# Shaping a nanobody against a cystatin domain of kininogen-1

A phenylalanine juts from a helix in a cystatin kininogen-type domain of kininogen-1, the target here. The site around it includes a tryptophan, a strand bearing tyrosine and arginine, and a loop with a glutamate and another tyrosine.

Target sequence: CNDKDLFKAVDAALKKYNSQNQSNNQFVLYRITEATKTVGSDTFYSFKYEIKEGDCPVQSGKTWQDCEYKDAAKAATGECTATVGKRSSTKFSVATQTCQITPAE

Starting nanobody: QVQLQESGGGLVQPGGSLRLSCAASGFTSSFGTMSWVRQAPGEGREWVSAIRDFSDKTYYADSVKGRFTIARDNVKNTLYLLMDSLKSDDTAVYYCARSAHLDPYSMDFDIWGQGTQVTVSS

Predicted structure:
Amino acid sequence: CNDKDLFKAVDAALKKYNSQNQSNNQFVLYRITEATKTVGSDTFYSFKYEIKEGDCPVQSGKTWQDCEYKDAAKAATGECTATVGKRSSTKFSVATQTCQITPAE
Amino acid sequence: QVQLQESGGGLVQPGGSLRLSCAASGFTSSFGTMSWVRQAPGEGREWVSAIRDFSDKTYYADSVKGRFTIARDNVKNTLYLLMDSLKSDDTAVYYCARSAHLDPYSMDFDIWGQGTQVTVSS
């Protein structure tokens, strides 16, 4: 039971998505729906996760963990799949990520 | 299977205080939200307060802001609701509940406790 490493992997993926997305606001984690861990010479996490548009501008200096969700009627949503490699206890590197965004309107 | 058990309810006078506890047993690796929900006689369920996993953020209904405090002890696997300045309107069965998502305002819960009665009367 090592949910902390999965959370760190998801955090890395979402932070990378938010740094590169073209939305005005950061997206916030809603749910992790599927996750697998592959252990070899390196450890990888592959997972699906759901996100919702938050109330923090992407240039705010906040991380997604500090943001609230926008009003549900006005929030874009997304479904993402990612693979993240564990490089150390504190360093996680996003290998792949694909997100599909549904606009609010 | 995760089970939730509330305790700490009782009869109290207006202006009084109570601390509710919700003990969680069983194992979950899911990432989610713990919440308090109450139901007064003849009323629908009312969301009261929530706390996200892996976060120190706490959330409160306007009707209880400033009077109630939600807290979590991860060592004891216990959720608390500290209730101060109680009013007759606070009379209800209080439930703790868990969802597998991080929206603290949603009432889409996977697991419910059995509830504990809080009665505020003079």

Residues are numbered sequentially along each chain, not by an antibody scheme. At the start, binder F31 in CDR1 and F54 in CDR2 both rest on the helix phenylalanine, target F7. Binder K57 and Y59 engage target E68, while CDR3 follows the strand, where binder L102 pairs its backbone with that of target Y30.

All structures and outcomes here are computed, with each verdict drawn from a predicted interface and none from an experiment. Each design applies a few swaps to the working design, the best binder so far, and is compared with it.

## 1. F31->Y + F54->L

Binder F31 lies against target F7 and I32, and binder F54 also leans on F7. The swaps add a hydroxyl to one ring and replace the other with a branched chain.

This design underperforms in silico, so the starting sequence stays. Binder L54 still meets target F7, but Y31 trades target I32 for D3. The hydroxyl may draw the ring away from a nonpolar patch, although the leucine could share the blame.

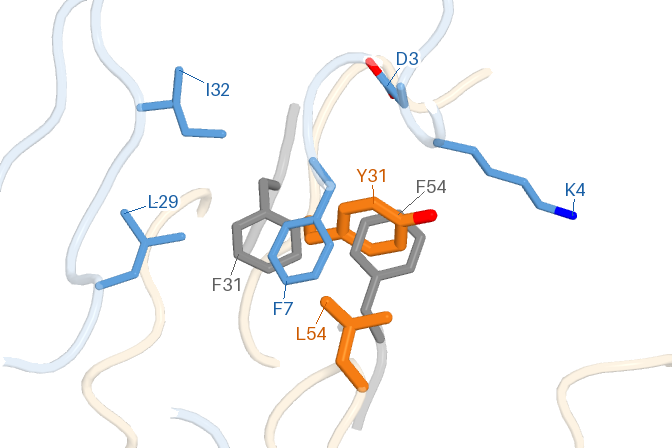
Swaps F31->Y + F54->L near target D3, F7 and I32, with old side chains in gray, new ones in orange and target residues in blue. Throughout, dashed lines are the polar contacts of just the one model drawn; the description keeps to bonds found in a majority of the models.

## 2. F54->I + S55->N + A100->S

Binder F54 touches target F7, S55 has no stable partner, and A100 only grazes target R31.

The trio outperforms the start in silico and becomes the working design. Binder I54 spans target F7 and W64, N55 hydrogen bonds to the backbone of target Q65, and S100 to target R31. Binder R52 and K57 lose their hydrogen bonds to the target backbone, but the wider nonpolar contact and new polar links plausibly outweigh that.

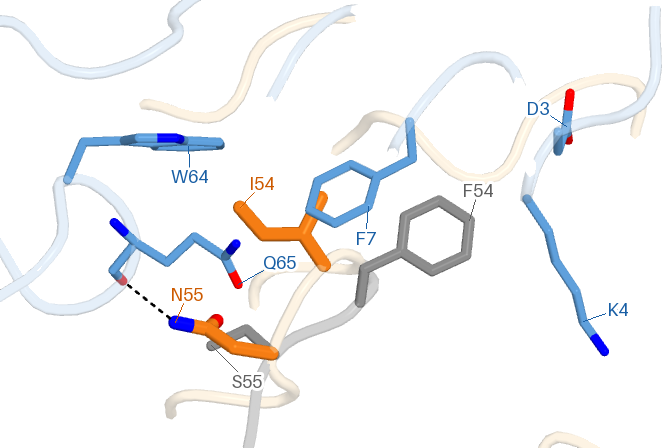
Swaps F54->I + S55->N beside target F7, W64 and Q65.

## 3. S100->G + D103->R

Binder S100 holds a hydrogen bond to target R31, and D103 sits against target Y30 and Y69.

In silico the result is a tie, and neither swap is kept. Glycine gives up the hydrogen bond. Binder R103 still lies on both tyrosines, though close to the like charge of target K52. Tolerance of a charge reversal suggests that the negative charge at 103 is not essential.

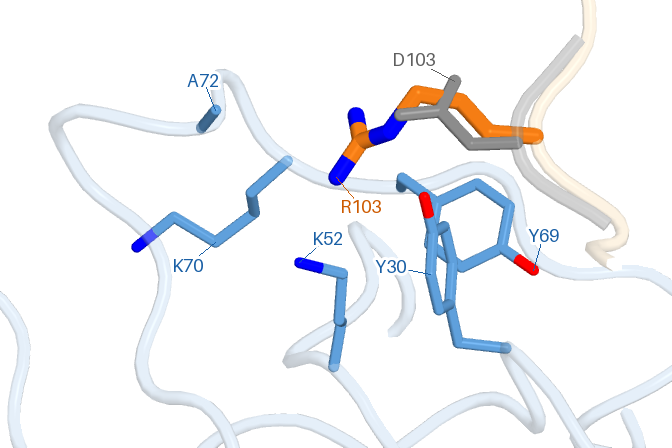
Swap D103->R among target Y30, K52 and Y69.

## 4. F31->W + H101->T

In the working design, binder F31 nestles among target D3, L6, F7 and I32, while H101 contacts target Y30 and R31.

The pair underperforms in silico and is dropped. Binder W31 keeps most of its neighbors and reaches target C1, and T101 retains the histidine's partners. However, binder S100 loses its bond to target R31, and P104 leaves target Y69. Either the bulkier ring or the branched threonine may shift how CDR3 sits.

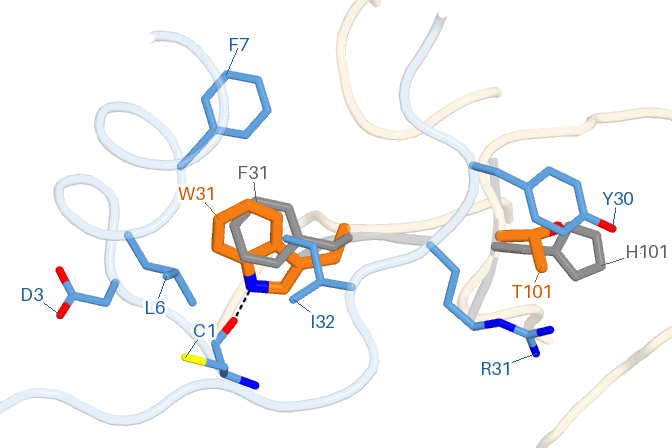
Swaps F31->W + H101->T with target C1, F7, Y30, R31 and I32.

## 5. T28->I + S30->I + H101->N

Binder T28 brushes target D3, the backbone of S30 hydrogen bonds to the same aspartate, and H101 rests on target Y30 and R31.

This combination outperforms the working design in silico, and all three swaps carry forward. Binder I30 keeps the backbone bond and adds side-chain contact with target D3 and F7, while I28 remains peripheral. Binder N101 gains a hydrogen bond to target Y30.

Fuller cover of the helix and the new bond are both plausible causes. The binder S100 and P104 contacts lost in design 4 vanish here too, so a design can improve without them.

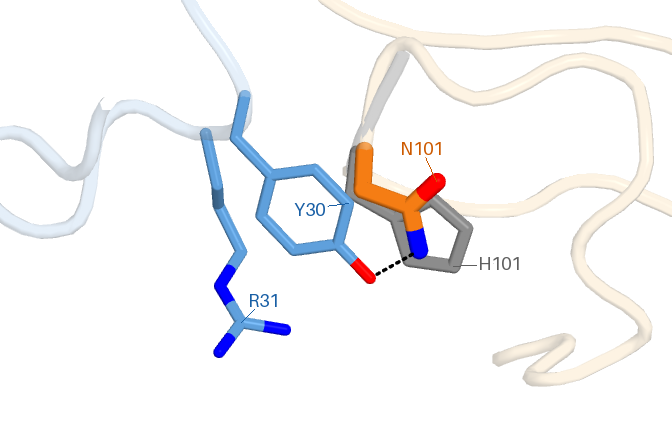
Swap H101->N next to target Y30 and R31.

## 6. I30->F + L102->P + D103->R

Binder I30 covers target D3 and F7. Binder L102 lies on target L29 and Y30, pairing backbones with the latter, and D103 touches target Y30 and Y69.

The design underperforms badly in silico and is discarded. The binder can no longer be placed reliably, so no new contacts can be read. Proline is a natural suspect because it lacks an amide hydrogen and constrains the backbone, which could break the strand pairing. Binder R103 is tolerated in design 3, but the larger F30 may contribute.

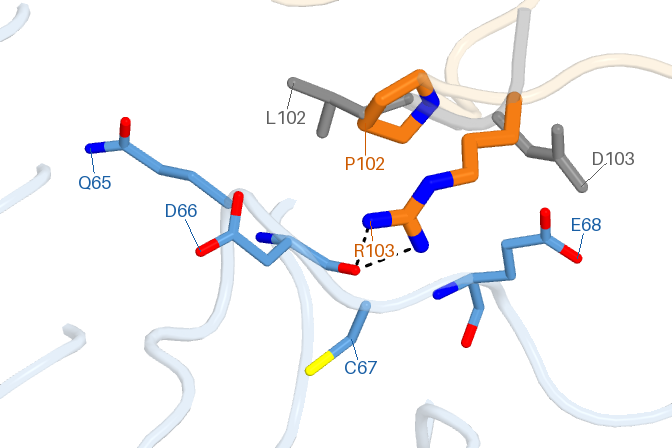
Swaps L102->P + D103->R near target Q65, D66, C67 and E68, with the old binder overlaid on the new pose.

## 7. F31->L + I54->Y + D103->V

Binder F31 reaches target L6, F7, L29 and I32, bridging helix and strand. Binder I54 meets target F7, W64 and Q65, and D103 meets target Y30 and Y69.

By a wide margin, this set underperforms in silico and is not adopted. Binder Y54 and V103 keep their predecessors' partners, but L31 retains only target F7, and neighboring I30 loses its bond to target D3 and its contact with F7. Leucine may be too small to fill the ring's place, though no design tests it alone.

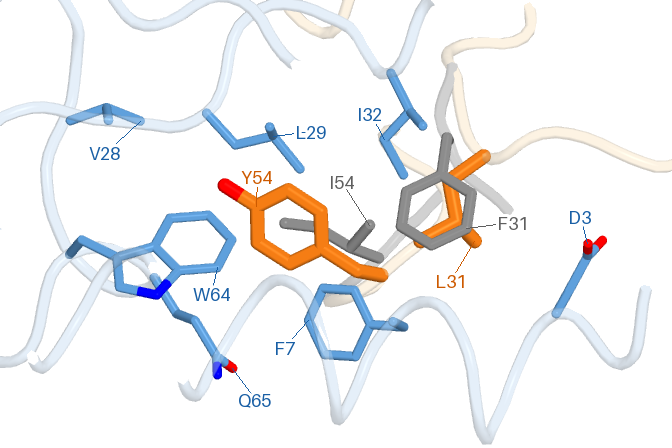
Swaps F31->L + I54->Y amid target F7, L29, I32, W64 and Q65.

## 8. G32->S + S99->K

Neither binder G32 nor S99 makes lasting contact with the target.

The design comes out about level in silico, leaving the working design unchanged. Both new side chains also stay off the target. A hydrogen bond appears between binder D108 and target Y30, with no evident benefit.

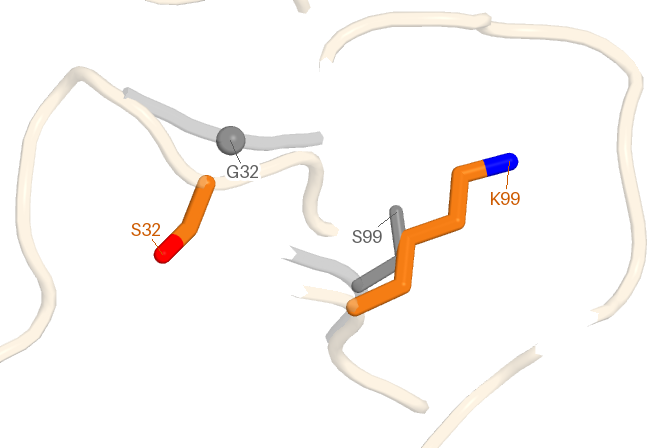
Swaps G32->S + S99->K, with no target residue near enough to show.

## 9. S29->D + Y59->K

Binder S29 only skims target D3, whereas Y59 both lies against target E68 and hydrogen bonds to it.

In silico the pair underperforms heavily, and it is set aside. Binder K59 forms a salt bridge with target E68, but the ring contact is gone. Binder D29 bonds to target C1, and CDR1 slides toward that end of the chain, losing contacts with target D3 and F7. Repulsion between binder D29 and target D3 could drive the slide, and the salt bridge may be a poor substitute for tyrosine.

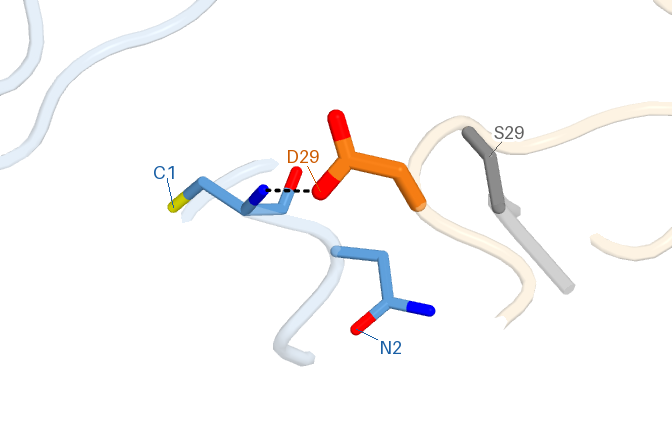
Swap S29->D by target C1 and N2, with the old binder superimposed on the new pose.

## 10. G32->S + D53->L

Binder G32 and D53 each sit next to interface residues, without a consistent target contact of their own.

Together the swaps outperform in silico, giving a new working design. Neither S32 nor L53 settles on the target, though binder D108 gains a salt bridge with target R31. Since G32->S also appears in the neutral design 8, D53->L or the pairing is the likelier cause. Direct contacts do not explain the gain, which might come from altered loop shape.

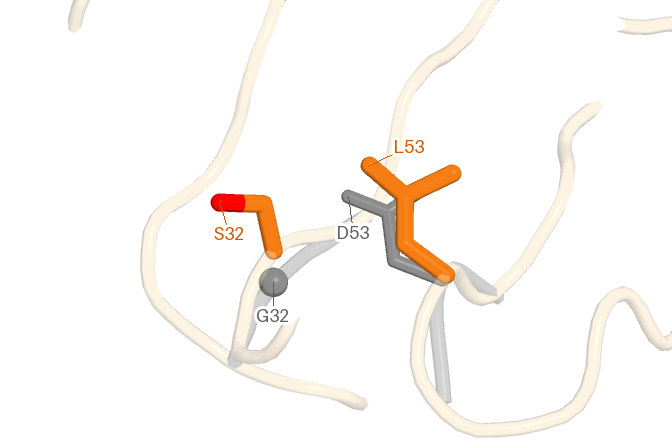
Swaps G32->S + D53->L, with no target residue within drawing range.

## 11. R52->K + S99->K + N101->D

Binder R52 forms a salt bridge with target E68, and S99 is off the interface. Binder N101 hydrogen bonds to target Y30 and touches target R31.

This variant roughly matches the working design in silico and is not retained. Binder K52 hardly reaches target E68, and D101 keeps its neighbors but loses the hydrogen bond. New contacts from binder L102 to target Y30 and Y69 may compensate.

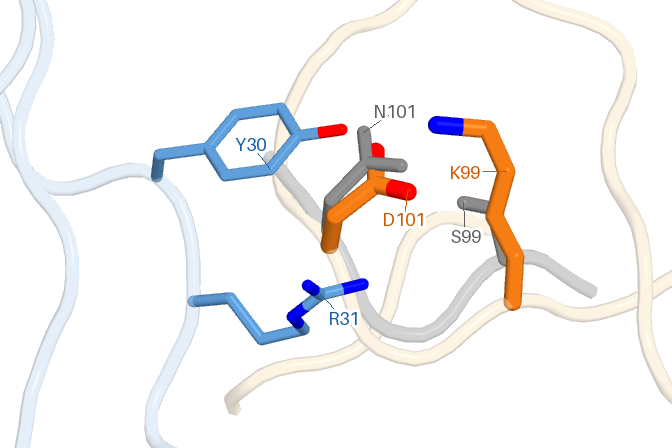
Swaps S99->K + N101->D, shown with target Y30 and R31.

## 12. K57->H + Y59->H

Both binder residues hold target E68, K57 through a salt bridge and Y59 through its ring and a hydrogen bond.

The double histidine slightly underperforms in silico, so the working design stands. Binder H59 reproduces both kinds of tyrosine contact, while H57 gives up the salt bridge and rests on target D66. The lost charge pair may account for the small cost.

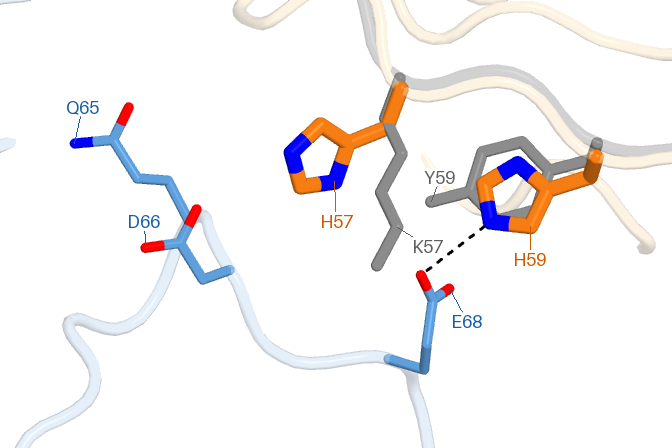
Swaps K57->H + Y59->H alongside target Q65, D66 and E68.

## 13. K57->H + Y59->T + D103->H

Binder K57 and Y59 again start on target E68, with D103 against target Y30 and Y69.

Here the design underperforms sharply in silico and is rejected. Binder H103 keeps both tyrosines, but H57 and T59 scarcely meet target E68, which picks up a hydrogen bond from binder Y105. CDR1 also loses contacts with target D3. Comparison with design 12 suggests that threonine is too short for position 59, although a cost from H103 cannot be excluded.

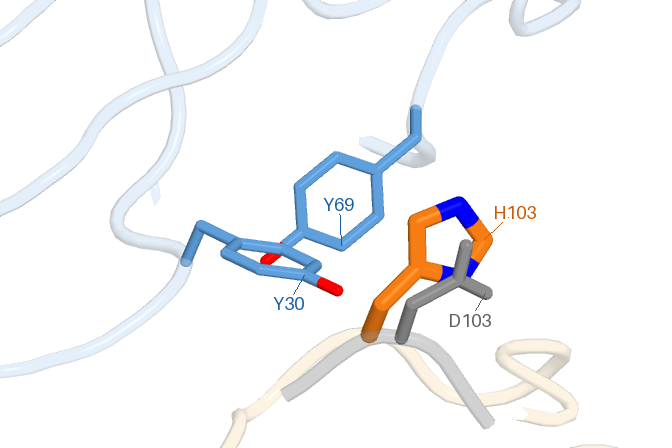
Swap D103->H against target Y30 and Y69.

## 14. F31->E + R52->Y + S100->Y

Binder F31 fills the patch of target L6, F7, L29 and I32. Binder R52 pairs with target E68, and S100 lightly contacts target Y30 and R31.

These swaps underperform severely in silico and are not kept. The predicted placement is too uncertain to yield contacts. Putting a carboxylate in a nonpolar patch is a likely cost, and either new tyrosine could add crowding.

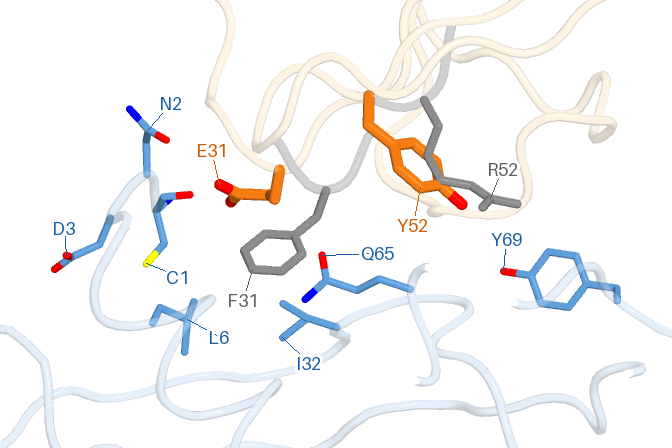
Swaps F31->E + R52->Y with target D3, L6, I32, Q65 and Y69.

## What the predictions favor

The best overall is design 10, which far outperforms the start in silico and has a confidently predicted interface. It carries T28->I + S30->I + G32->S + D53->L + F54->I + S55->N + A100->S + H101->N.

Final nanobody: QVQLQESGGGLVQPGGSLRLSCAASGFISIFSTMSWVRQAPGEGREWVSAIRLINDKTYYADSVKGRFTIARDNVKNTLYLLMDSLKSDDTAVYYCARSSNLDPYSMDFDIWGQGTQVTVSS

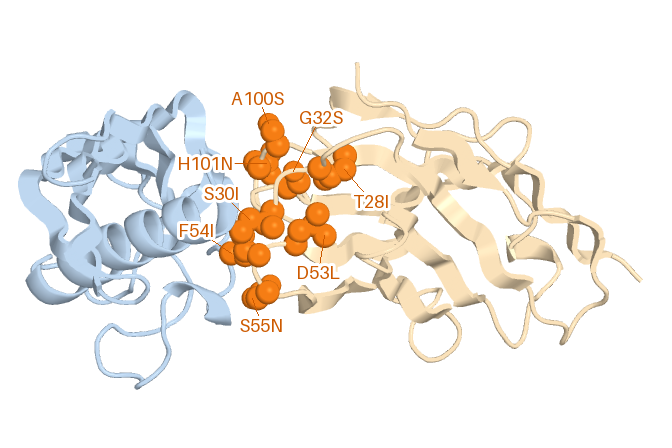
The whole final complex, with the target in pale blue, the binder in pale orange and side chains that differ from the start as orange spheres.

Because the swaps always come in groups, preferences at single positions are inferences. Around target F7, the predictions favor a nonpolar cluster: phenylalanine at binder 31 to bridge helix and strand, isoleucine at 30, and isoleucine at 54 to reach target W64. At its edges, small neutral polar residues fit, with binder S29 bonding to target D3 and N55 to the backbone of target Q65.

Target E68 is best served by a hydrogen-bonding ring at binder 59, backed by positive side chains at 57 and, less critically, 52. Along the strand, the favored designs keep binder L102 paired with target Y30 and place asparagine at 101. Binder 100 and 103 tolerate some change, and the S32 and L53 pair appears to help indirectly.

For predicted affinity, the changes to avoid are replacing binder F31, putting an acid at 29 beside target D3, removing the ring at 59, and introducing proline at 102.